# Redesigning a minibinder against a Streptococcus uberis metallo-endopeptidase

The target was an ImmA/IrrE family metallo-endopeptidase from Streptococcus uberis.

Target sequence: MTAEELCESHGIPIYYFEGNDIDKEGIYNPYYNAIAINSNLDGIKKKKVIYHEFGHKDHTINFYNIHREKAEAQANRKMIRCLLEEYLPQLEDISEFNYIQFMEFAELTTNAEEAIILEELRKLVGN

Starting binder sequence: GVEEIIKKIKEIVEKYKGNIEKAVKEFMKALKELQDKYNPKEVVKKYPEFKEVLIKMKKIIRENKEKAKKVVDVSDLLSVYILLQ

The two are predicted to dock like this:
């Protein structure tokens, strides 16, 4: 299931805007329950932005305005979780999971992201 | 009705005469009024004059994006792009 298919299955259509018009990668619009994505994005970068904005689907406007940093952290965690849920089934065995290889695939680089990967992996495999 | 709100939106775009920040702000306020009472995606299909005003506003935003971003959120600006699909 592609990132676009995931969003559509939740009733969240994806629209594109000309990347030169607005200096933004993407945004979730709560009024239309829709995601707008910069048309210059491609590959894993596009997928990451879609999953991040998808992570805002349960954030009310009021929650986002009051708890912006928390909302962004939750969206990043959701993005990592969506990437893991896509990545793990491609392995023949979950014991083959290597977080360094996953971080290379997902273009993730920070210690904070590594910690989130391990936390979300534990939740997915029931630890 | 919806025709009255569309007329209001049309006048904002046509009447602003170079004050971009005021025009964008007033436009988005009127668009939110339309969104509160009607489904704008259906309105754009039914009323060609509304689509024409959205095209004009998209051009204004594109040509004046830094000024537009000063007065309204990017999410609101992207509503114009969403409606024009």
């Amino acid at each position: 299931m592609t990132a676009e298919e995931l969003c559509e299955s939740h009733g969240i259509p994806i629209y594109y805007f000309e990347g030169n018009d607005i200096d933004k990668e993407g945004i979730y619009n709560p009024y239309y329950n829709a995601i707008a994505i910069n048309s210059n994005l491609d590959g894993i970068k596009k997928k990451k932005v879609i999953y991040h904005e998808f992570g805002h689907k349960d954030h009310t406007i009021n929650f986002y305005n009051i708890h912006r940093e928390k909302a962004e952290a939750q969206a990043n965690r959701k993005m990592i979780r969506c990437l893991l849920e896509e990545y793990l089934p491609q392995l023949e065995d979950i014991s083959e999971f290597n977080y360094i290889q996953f971080m290379e695939f997902a273009e993730l680089t920070t210690n904070a992201e590594e910690a989130i990967i391990l936390e979300e992996l534990r939740k997915l495999v029931g630890n | 009705g919806v025709e009255e709100i569309i007329k209001k939106i049309k006048e904002i775009v046509e009447k602003y005469k170079g004050n971009i920040e005021k025009a964008v702000k007033e436009f988005m306020k009127a668009l939110k009024e339309l969104q509160d009472k009607y489904n704008p995606k259906e309105v754009v299909k039914k009323y060609p004059e509304f689509k024409e005003v959205l095209i004009k506003m998209k051009k204004i935003i594109r040509e004046n994006k830094e000024k537009a971003k000063k007065v309204v959120d990017v999410s609101d600006l992207l509503s114009v792009y969403i409606l024009l699909q």

Every structure and every verdict on binding came from computation rather than measurement.

## Gln35 to Met, Lys41 to Tyr, Lys58 to Arg

In the starting binder, Gln35 hydrogen-bonded to target Tyr31 and Tyr32, Lys41 grazed target Tyr15 and Tyr32, and Lys58 formed a salt bridge with target Glu18.

Together, the changes were predicted to impair binding. No reliable pose emerged to show which was responsible, and the starting design was retained.

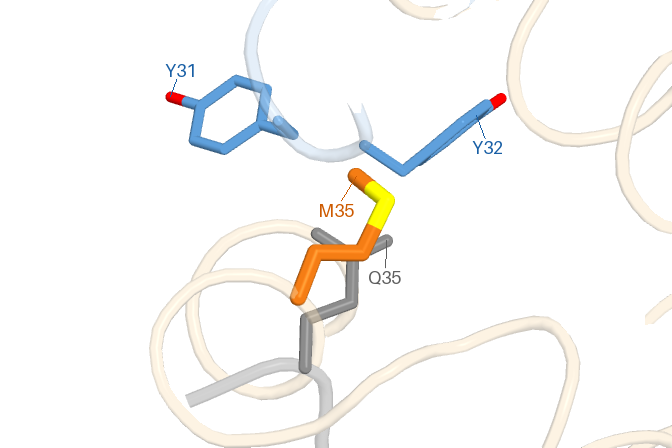
Binder Gln35 to Met, with the old side chain gray, the new one orange, and target Tyr31 and Tyr32 blue. Here and below, any dashes link polar atoms that lie close in one sampled model; only those that persist from model to model count as bonds in the text.

## Ile9 to Met

Ile9, in the binder's first helix, made no lasting contact with the target.

Predicted binding was improved, and this mutant became the best design so far. Met9 also stayed off the interface. Binder Lys41 gained a hydrogen bond to target Tyr15 while binder Pro40 loosened from target Tyr32, but these indirect shifts offered no clear explanation.

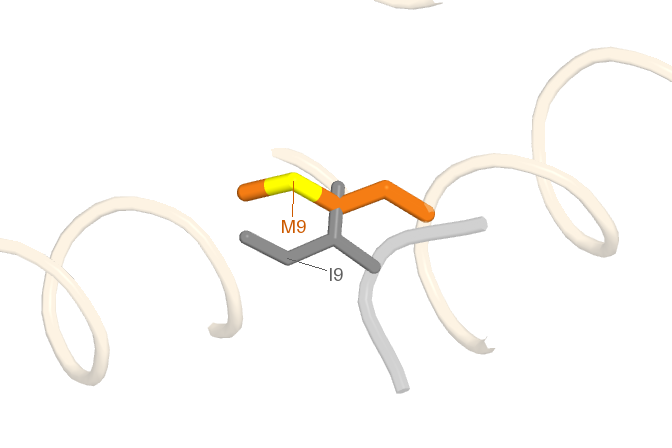
Binder Ile9 to Met, with no target residue near enough to draw.

## Pro40 to Ile, Tyr81 to His, Ile82 to Phe

Binder Pro40 brushed target Tyr31 and Tyr32. In helix 6, Tyr81 lay against target Phe17, Asp21 and Ile22, and Ile82 against target Tyr15, Asn29 and Tyr32.

The mutant was predicted to diminish binding greatly and was discarded. It could not be placed confidently. Reshaping two neighboring contact residues may have spoiled the fit, though losing proline could also have mattered.

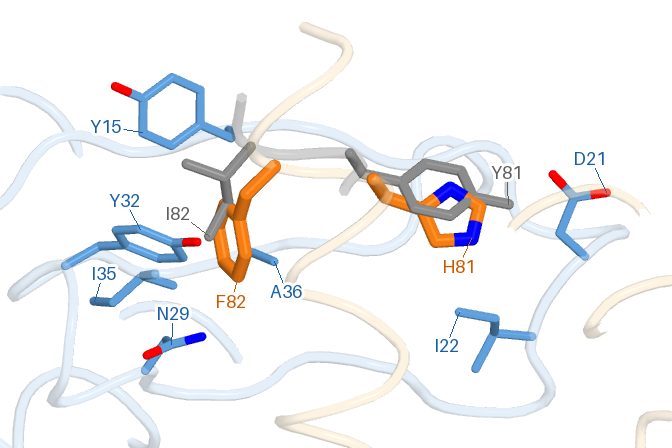
Binder Ile82 to Phe and Tyr81 to His, among target residues including Tyr15, Asp21, Ile22, Asn29 and Tyr32.

## Lys69 to Gln, Ser75 to Val

Lys69, in binder helix 5, scarcely reached target Asp23. Ser75, in helix 6, made a backbone hydrogen bond with target Asn29.

This pair was predicted to boost binding and was carried forward. Gln69 packed against target Ile22 and Asp23, hydrogen-bonding to the latter's backbone. Val75 kept the backbone bond and added packing on target Ile27 and Asn29, as suits a branched nonpolar side chain. Binder Lys65 also gained a salt bridge to target Asp23. Either change could have supplied the benefit.

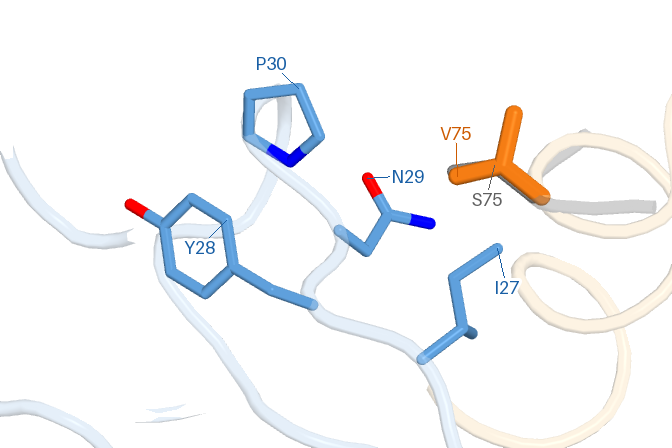
Binder Ser75 to Val, beside target Ile27, Tyr28, Asn29 and Pro30.

## Arg62 to Tyr, Val74 to Ala

Arg62, in binder helix 4, formed a salt bridge with target Asp21, while Val74 rested on target Ile22 and Lys24.

Predicted binding fell far below that of the best design so far, and both changes were dropped. No dependable pose was found, but losing either the positive charge or the nonpolar bulk was a plausible cause.

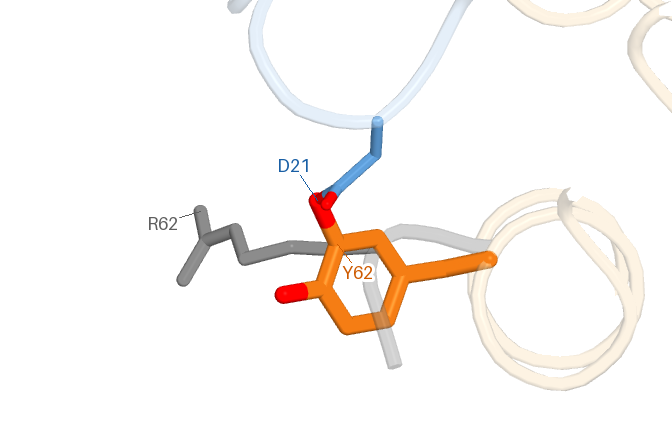
Binder Arg62 to Tyr, beside target Asp21.

## Lys41 to Met, Ser79 to Ile

Binder Lys41 and Ser79 hydrogen-bonded to target Tyr15 and Asn29, respectively, and both touched target Tyr32.

The changes were predicted to impair binding severely and were rejected. The pose was uncertain. Neither new side chain could supply those hydrogen bonds, and isoleucine may have crowded a space suited to serine.

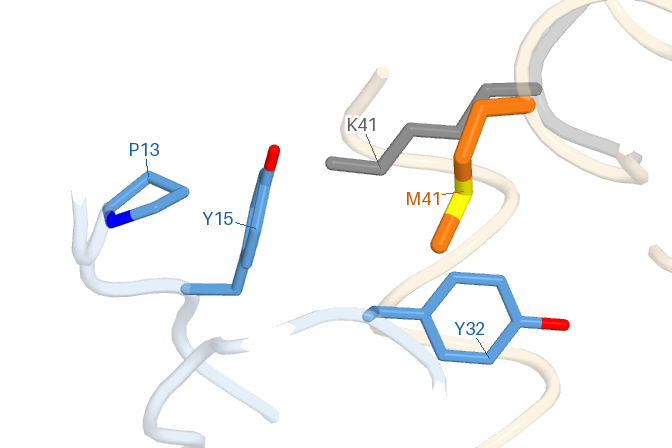
Binder Lys41 to Met, overlaid on the earlier design's pose, with target Pro13, Tyr15 and Tyr32.

## Val74 to Glu, Leu83 to Ile

Along binder helix 6, Val74 contacted target Ile22 and Lys24, and Leu83 contacted target Tyr32.

Predicted binding was improved, so both changes were kept. Ile83 still met target Tyr32, while Glu74 packed only against target Lys24. Attraction between glutamate and lysine may have helped, although no salt bridge appeared and neither change was tested alone.

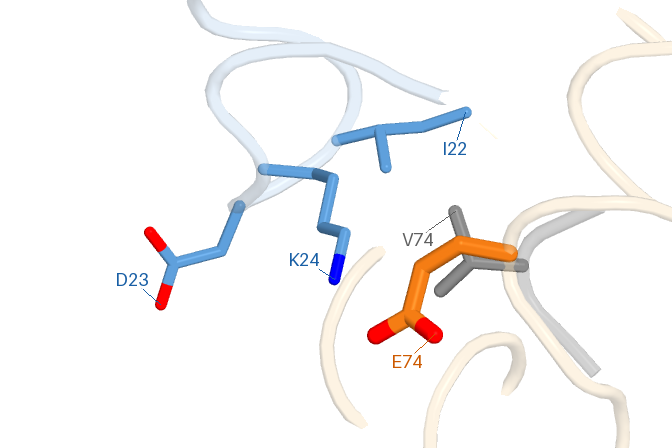
Binder Val74 to Glu, near target Ile22, Asp23 and Lys24.

## Lys41 to Glu, Arg62 to Lys

Binder Lys41 now only skimmed target Tyr15 and Tyr32, whereas Arg62 retained its salt bridge to target Asp21.

Predicted binding was sharply reduced, and the mutant was set aside. Glu41 packed against target Tyr32. Lys62 touched target Asp21 without a salt bridge, and binder Lys58 lost its bridge to target Glu18. Poorer charge pairing with this acidic loop was a likely cause.

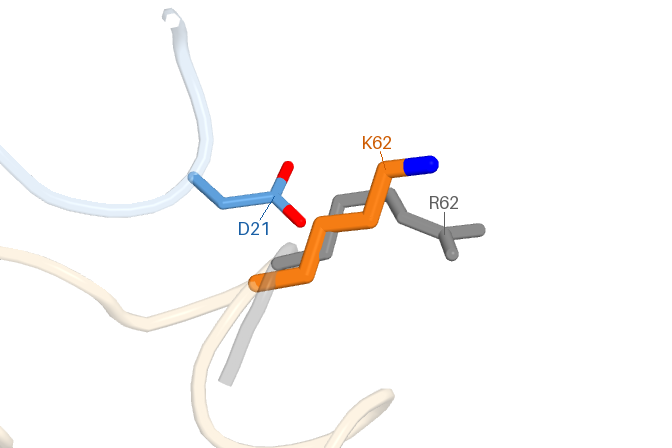
Binder Arg62 to Lys, beside target Asp21.

## Ala23 to Leu

Ala23, in binder helix 2, had no persistent target contact.

Predicted binding was essentially unchanged, and the best design so far stood. Leu23 did not engage the target either, which probably explained why its extra bulk mattered little.

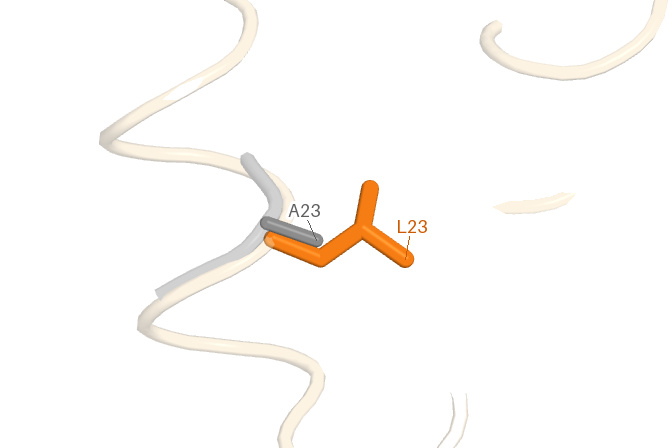
Binder Ala23 to Leu, with no target residue close enough to show.

## Lys58 to Glu, Arg62 to His, Val75 to Ser

Binder Lys58 and Arg62 formed salt bridges with target Glu18 and Asp21, respectively. Val75 sat against target Ile27 and Asn29.

This combination was predicted to diminish binding greatly and was abandoned. Without a trustworthy pose, the reasons were conjectural: Glu58 could have repelled target Glu18, histidine is mostly uncharged, and serine offers less packing surface than valine.

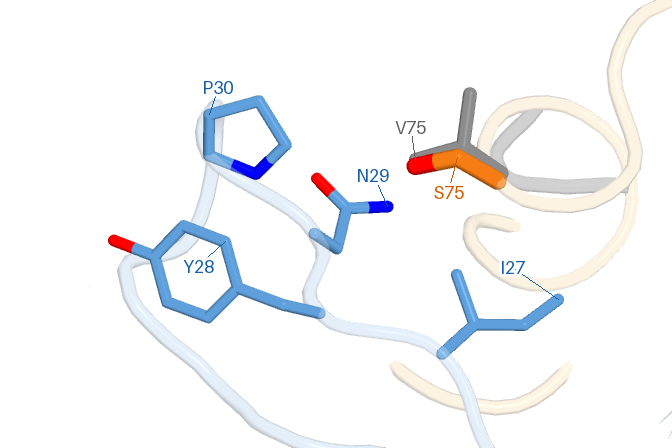
Binder Val75 to Ser, beside target Ile27, Tyr28, Asn29 and Pro30.

## Ala23 to Leu, Gln35 to Arg, Tyr38 to His

Binder Ala23 lay off the interface, Gln35 packed against and hydrogen-bonded to target Tyr31 and Tyr32, and the loop residue Tyr38 grazed target Tyr31.

The three changes were predicted to improve binding and were adopted. Arg35 rested on both target tyrosines without the hydrogen bonds, while Leu23 and His38 made no steady contact. Leu23 alone had been neutral, pointing to the other two changes. Arginine's flat, charged end may have suited the aromatic rings.

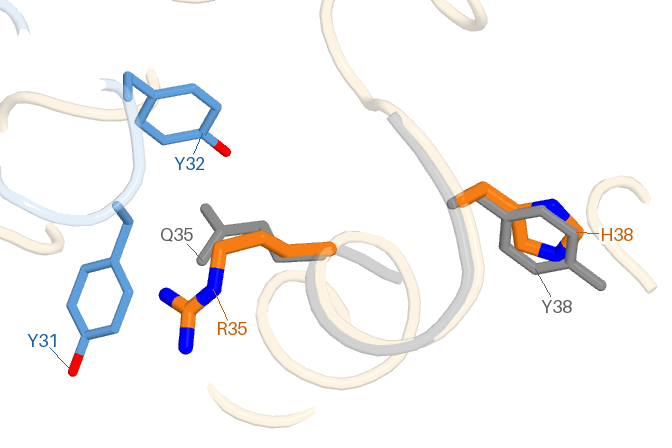
Binder Gln35 to Arg and Tyr38 to His, with target Tyr31 and Tyr32.

## Arg35 to Ile, Lys65 to Met, Leu78 to Ile

Binder Arg35 covered target Tyr31 and Tyr32. Lys65 hydrogen-bonded to the backbone of target Asn20 and paired with target Asp23. Leu78 nestled among target Phe17, Ile22, Ile27 and Ala36.

Predicted binding was much reduced, and none of the changes was kept. The mutant had no convincing pose. Methionine could not replace lysine's polar bonds, and isoleucine's branching may have fitted either of its sites poorly.

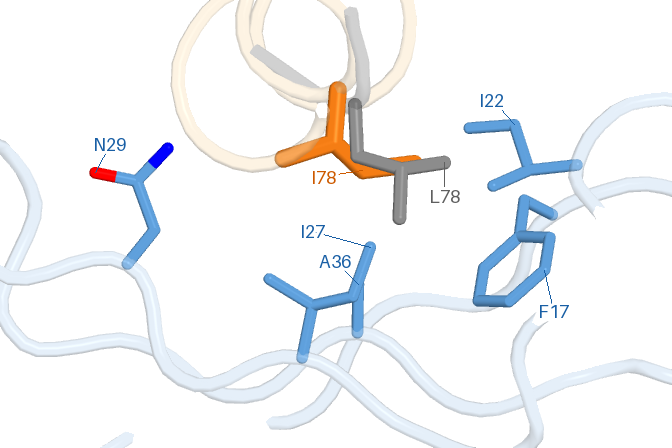
Binder Leu78 to Ile, among target Phe17, Ile22, Ile27, Asn29 and Ala36.

## Tyr81 to Asp

Binder Tyr81 packed against target Phe17, Asp21 and Ile22, also hydrogen-bonding to that aspartate.

This single change was predicted to impair binding severely and was rejected. Asp81 lost those contacts and put a negative charge near target Asp21, while binder Lys65 lost its salt bridge. Both repulsion and the missing ring probably contributed.

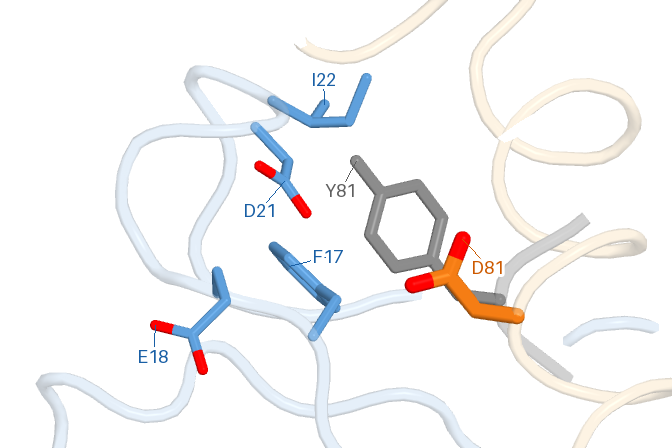
Binder Tyr81 to Asp, with target Phe17, Glu18, Asp21 and Ile22.

## Tyr81 to Leu, Gln85 to Leu

Binder Tyr81 spanned target Phe17, Asp21 and Ile22. The terminal Gln85 touched target Tyr15 and hydrogen-bonded to the backbone of target Tyr16.

Predicted binding dropped steeply, so the mutant was discarded. Its placement was unreliable, but leucine's inability to form side-chain hydrogen bonds may have mattered at both positions.

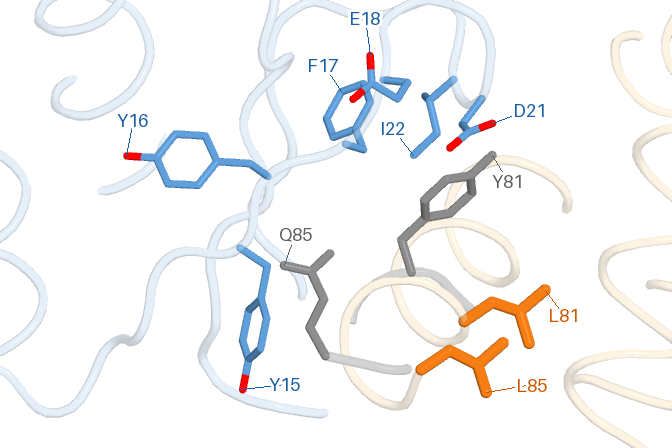
Binder Tyr81 to Leu and Gln85 to Leu, with target Tyr15 through Glu18, Asp21 and Ile22.

## Gln69 to Lys, Glu74 to Met

Binder Gln69 contacted target Ile22 and hydrogen-bonded to the backbone of target Asp23, while Glu74 leaned on target Lys24.

The pair was predicted to diminish binding greatly and was not retained. Met74 touched target Ile22 and Lys24, but Lys69 hardly reached target Asp23, and binder Lys65 lost its salt bridge there. A looser hold on this loop probably outweighed methionine's added packing.

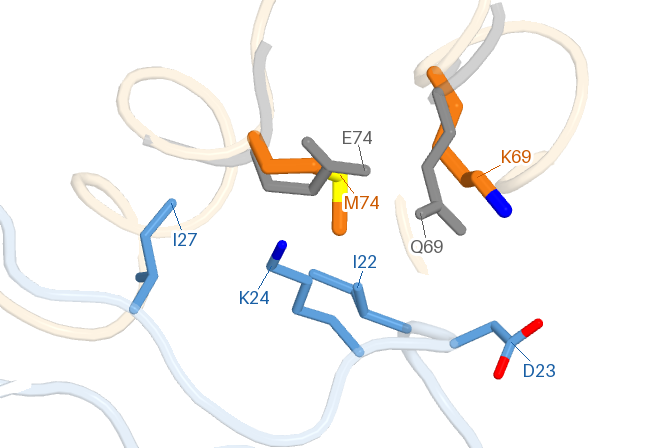
Binder Glu74 to Met and Gln69 to Lys, near target Ile22, Asp23, Lys24 and Ile27.

## Tyr81 to Leu

Here leucine alone replaced binder Tyr81, the partner of target Phe17, Asp21 and Ile22.

Predicted binding was greatly reduced, and tyrosine stayed. Leu81 still touched target Phe17 and Asp21, but lost the hydrogen bond and the contact with target Ile22. Since an uncharged replacement also fared badly, tyrosine's ring, hydroxyl or both seemed important.

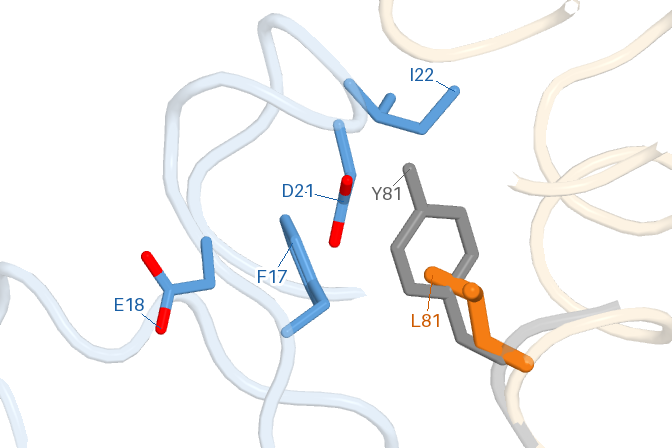
Binder Tyr81 to Leu, with target Phe17, Glu18, Asp21 and Ile22.

## Arg35 to Asn, Ser79 to Phe

Binder Arg35 lay across target Tyr31 and Tyr32, while Ser79 hydrogen-bonded to target Asn29 and touched target Tyr32.

These changes were predicted to impair binding heavily and were dropped. No credible pose resulted. Asparagine may have been too short, or phenylalanine too bulky and nonpolar for serine's place.

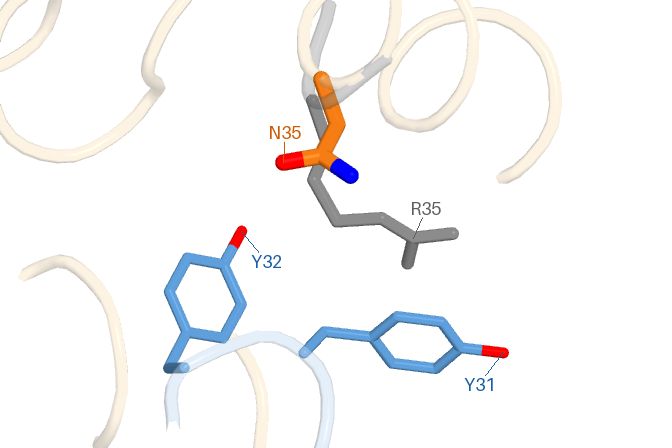
Binder Arg35 to Asn, overlaid on the earlier design's pose, with target Tyr31 and Tyr32.

## The final design and what the predictions favored

The best design overall carried Ile9 to Met, Ala23 to Leu, Gln35 to Arg, Tyr38 to His, Lys69 to Gln, Val74 to Glu, Ser75 to Val and Leu83 to Ile. Its interface was modelled confidently, and its predicted binding far exceeded that of the start.

Final binder sequence: GVEEIIKKMKEIVEKYKGNIEKLVKEFMKALKELRDKHNPKEVVKKYPEFKEVLIKMKKIIRENKEKAQKVVDEVDLLSVYIILQ

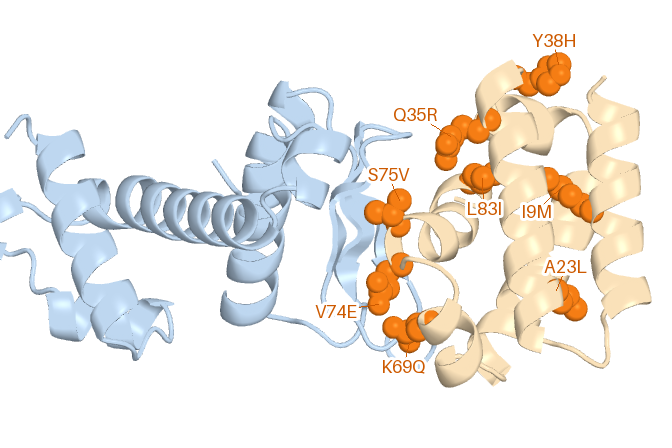
The final complex, with the target pale blue, the binder pale orange, and side chains differing from the start as orange spheres.

The predictions favored an interface centered on binder helix 6. Nonpolar Val75, Leu78, Ile82 and Ile83 covered a target surface including Tyr15, Phe17, Ile27 and Tyr32. Among them, small Ser79 and aromatic Tyr81 hydrogen-bonded to target Asn29 and Asp21, respectively.

Around this core, they favored basic Arg62 and Lys65 facing target Asp21 and Asp23, glutamines at 69 and 85 bonding to the target backbone, Glu74 beside target Lys24, and long Arg35 over target Tyr31 and Tyr32.

The clearest change to avoid was replacing binder Tyr81, where aspartate and leucine each sharply reduced predicted binding. Replacing Arg62, enlarging Ser79 and removing positive charge near the target's acidic loop also appeared unfavorable, although that evidence came only from combined changes.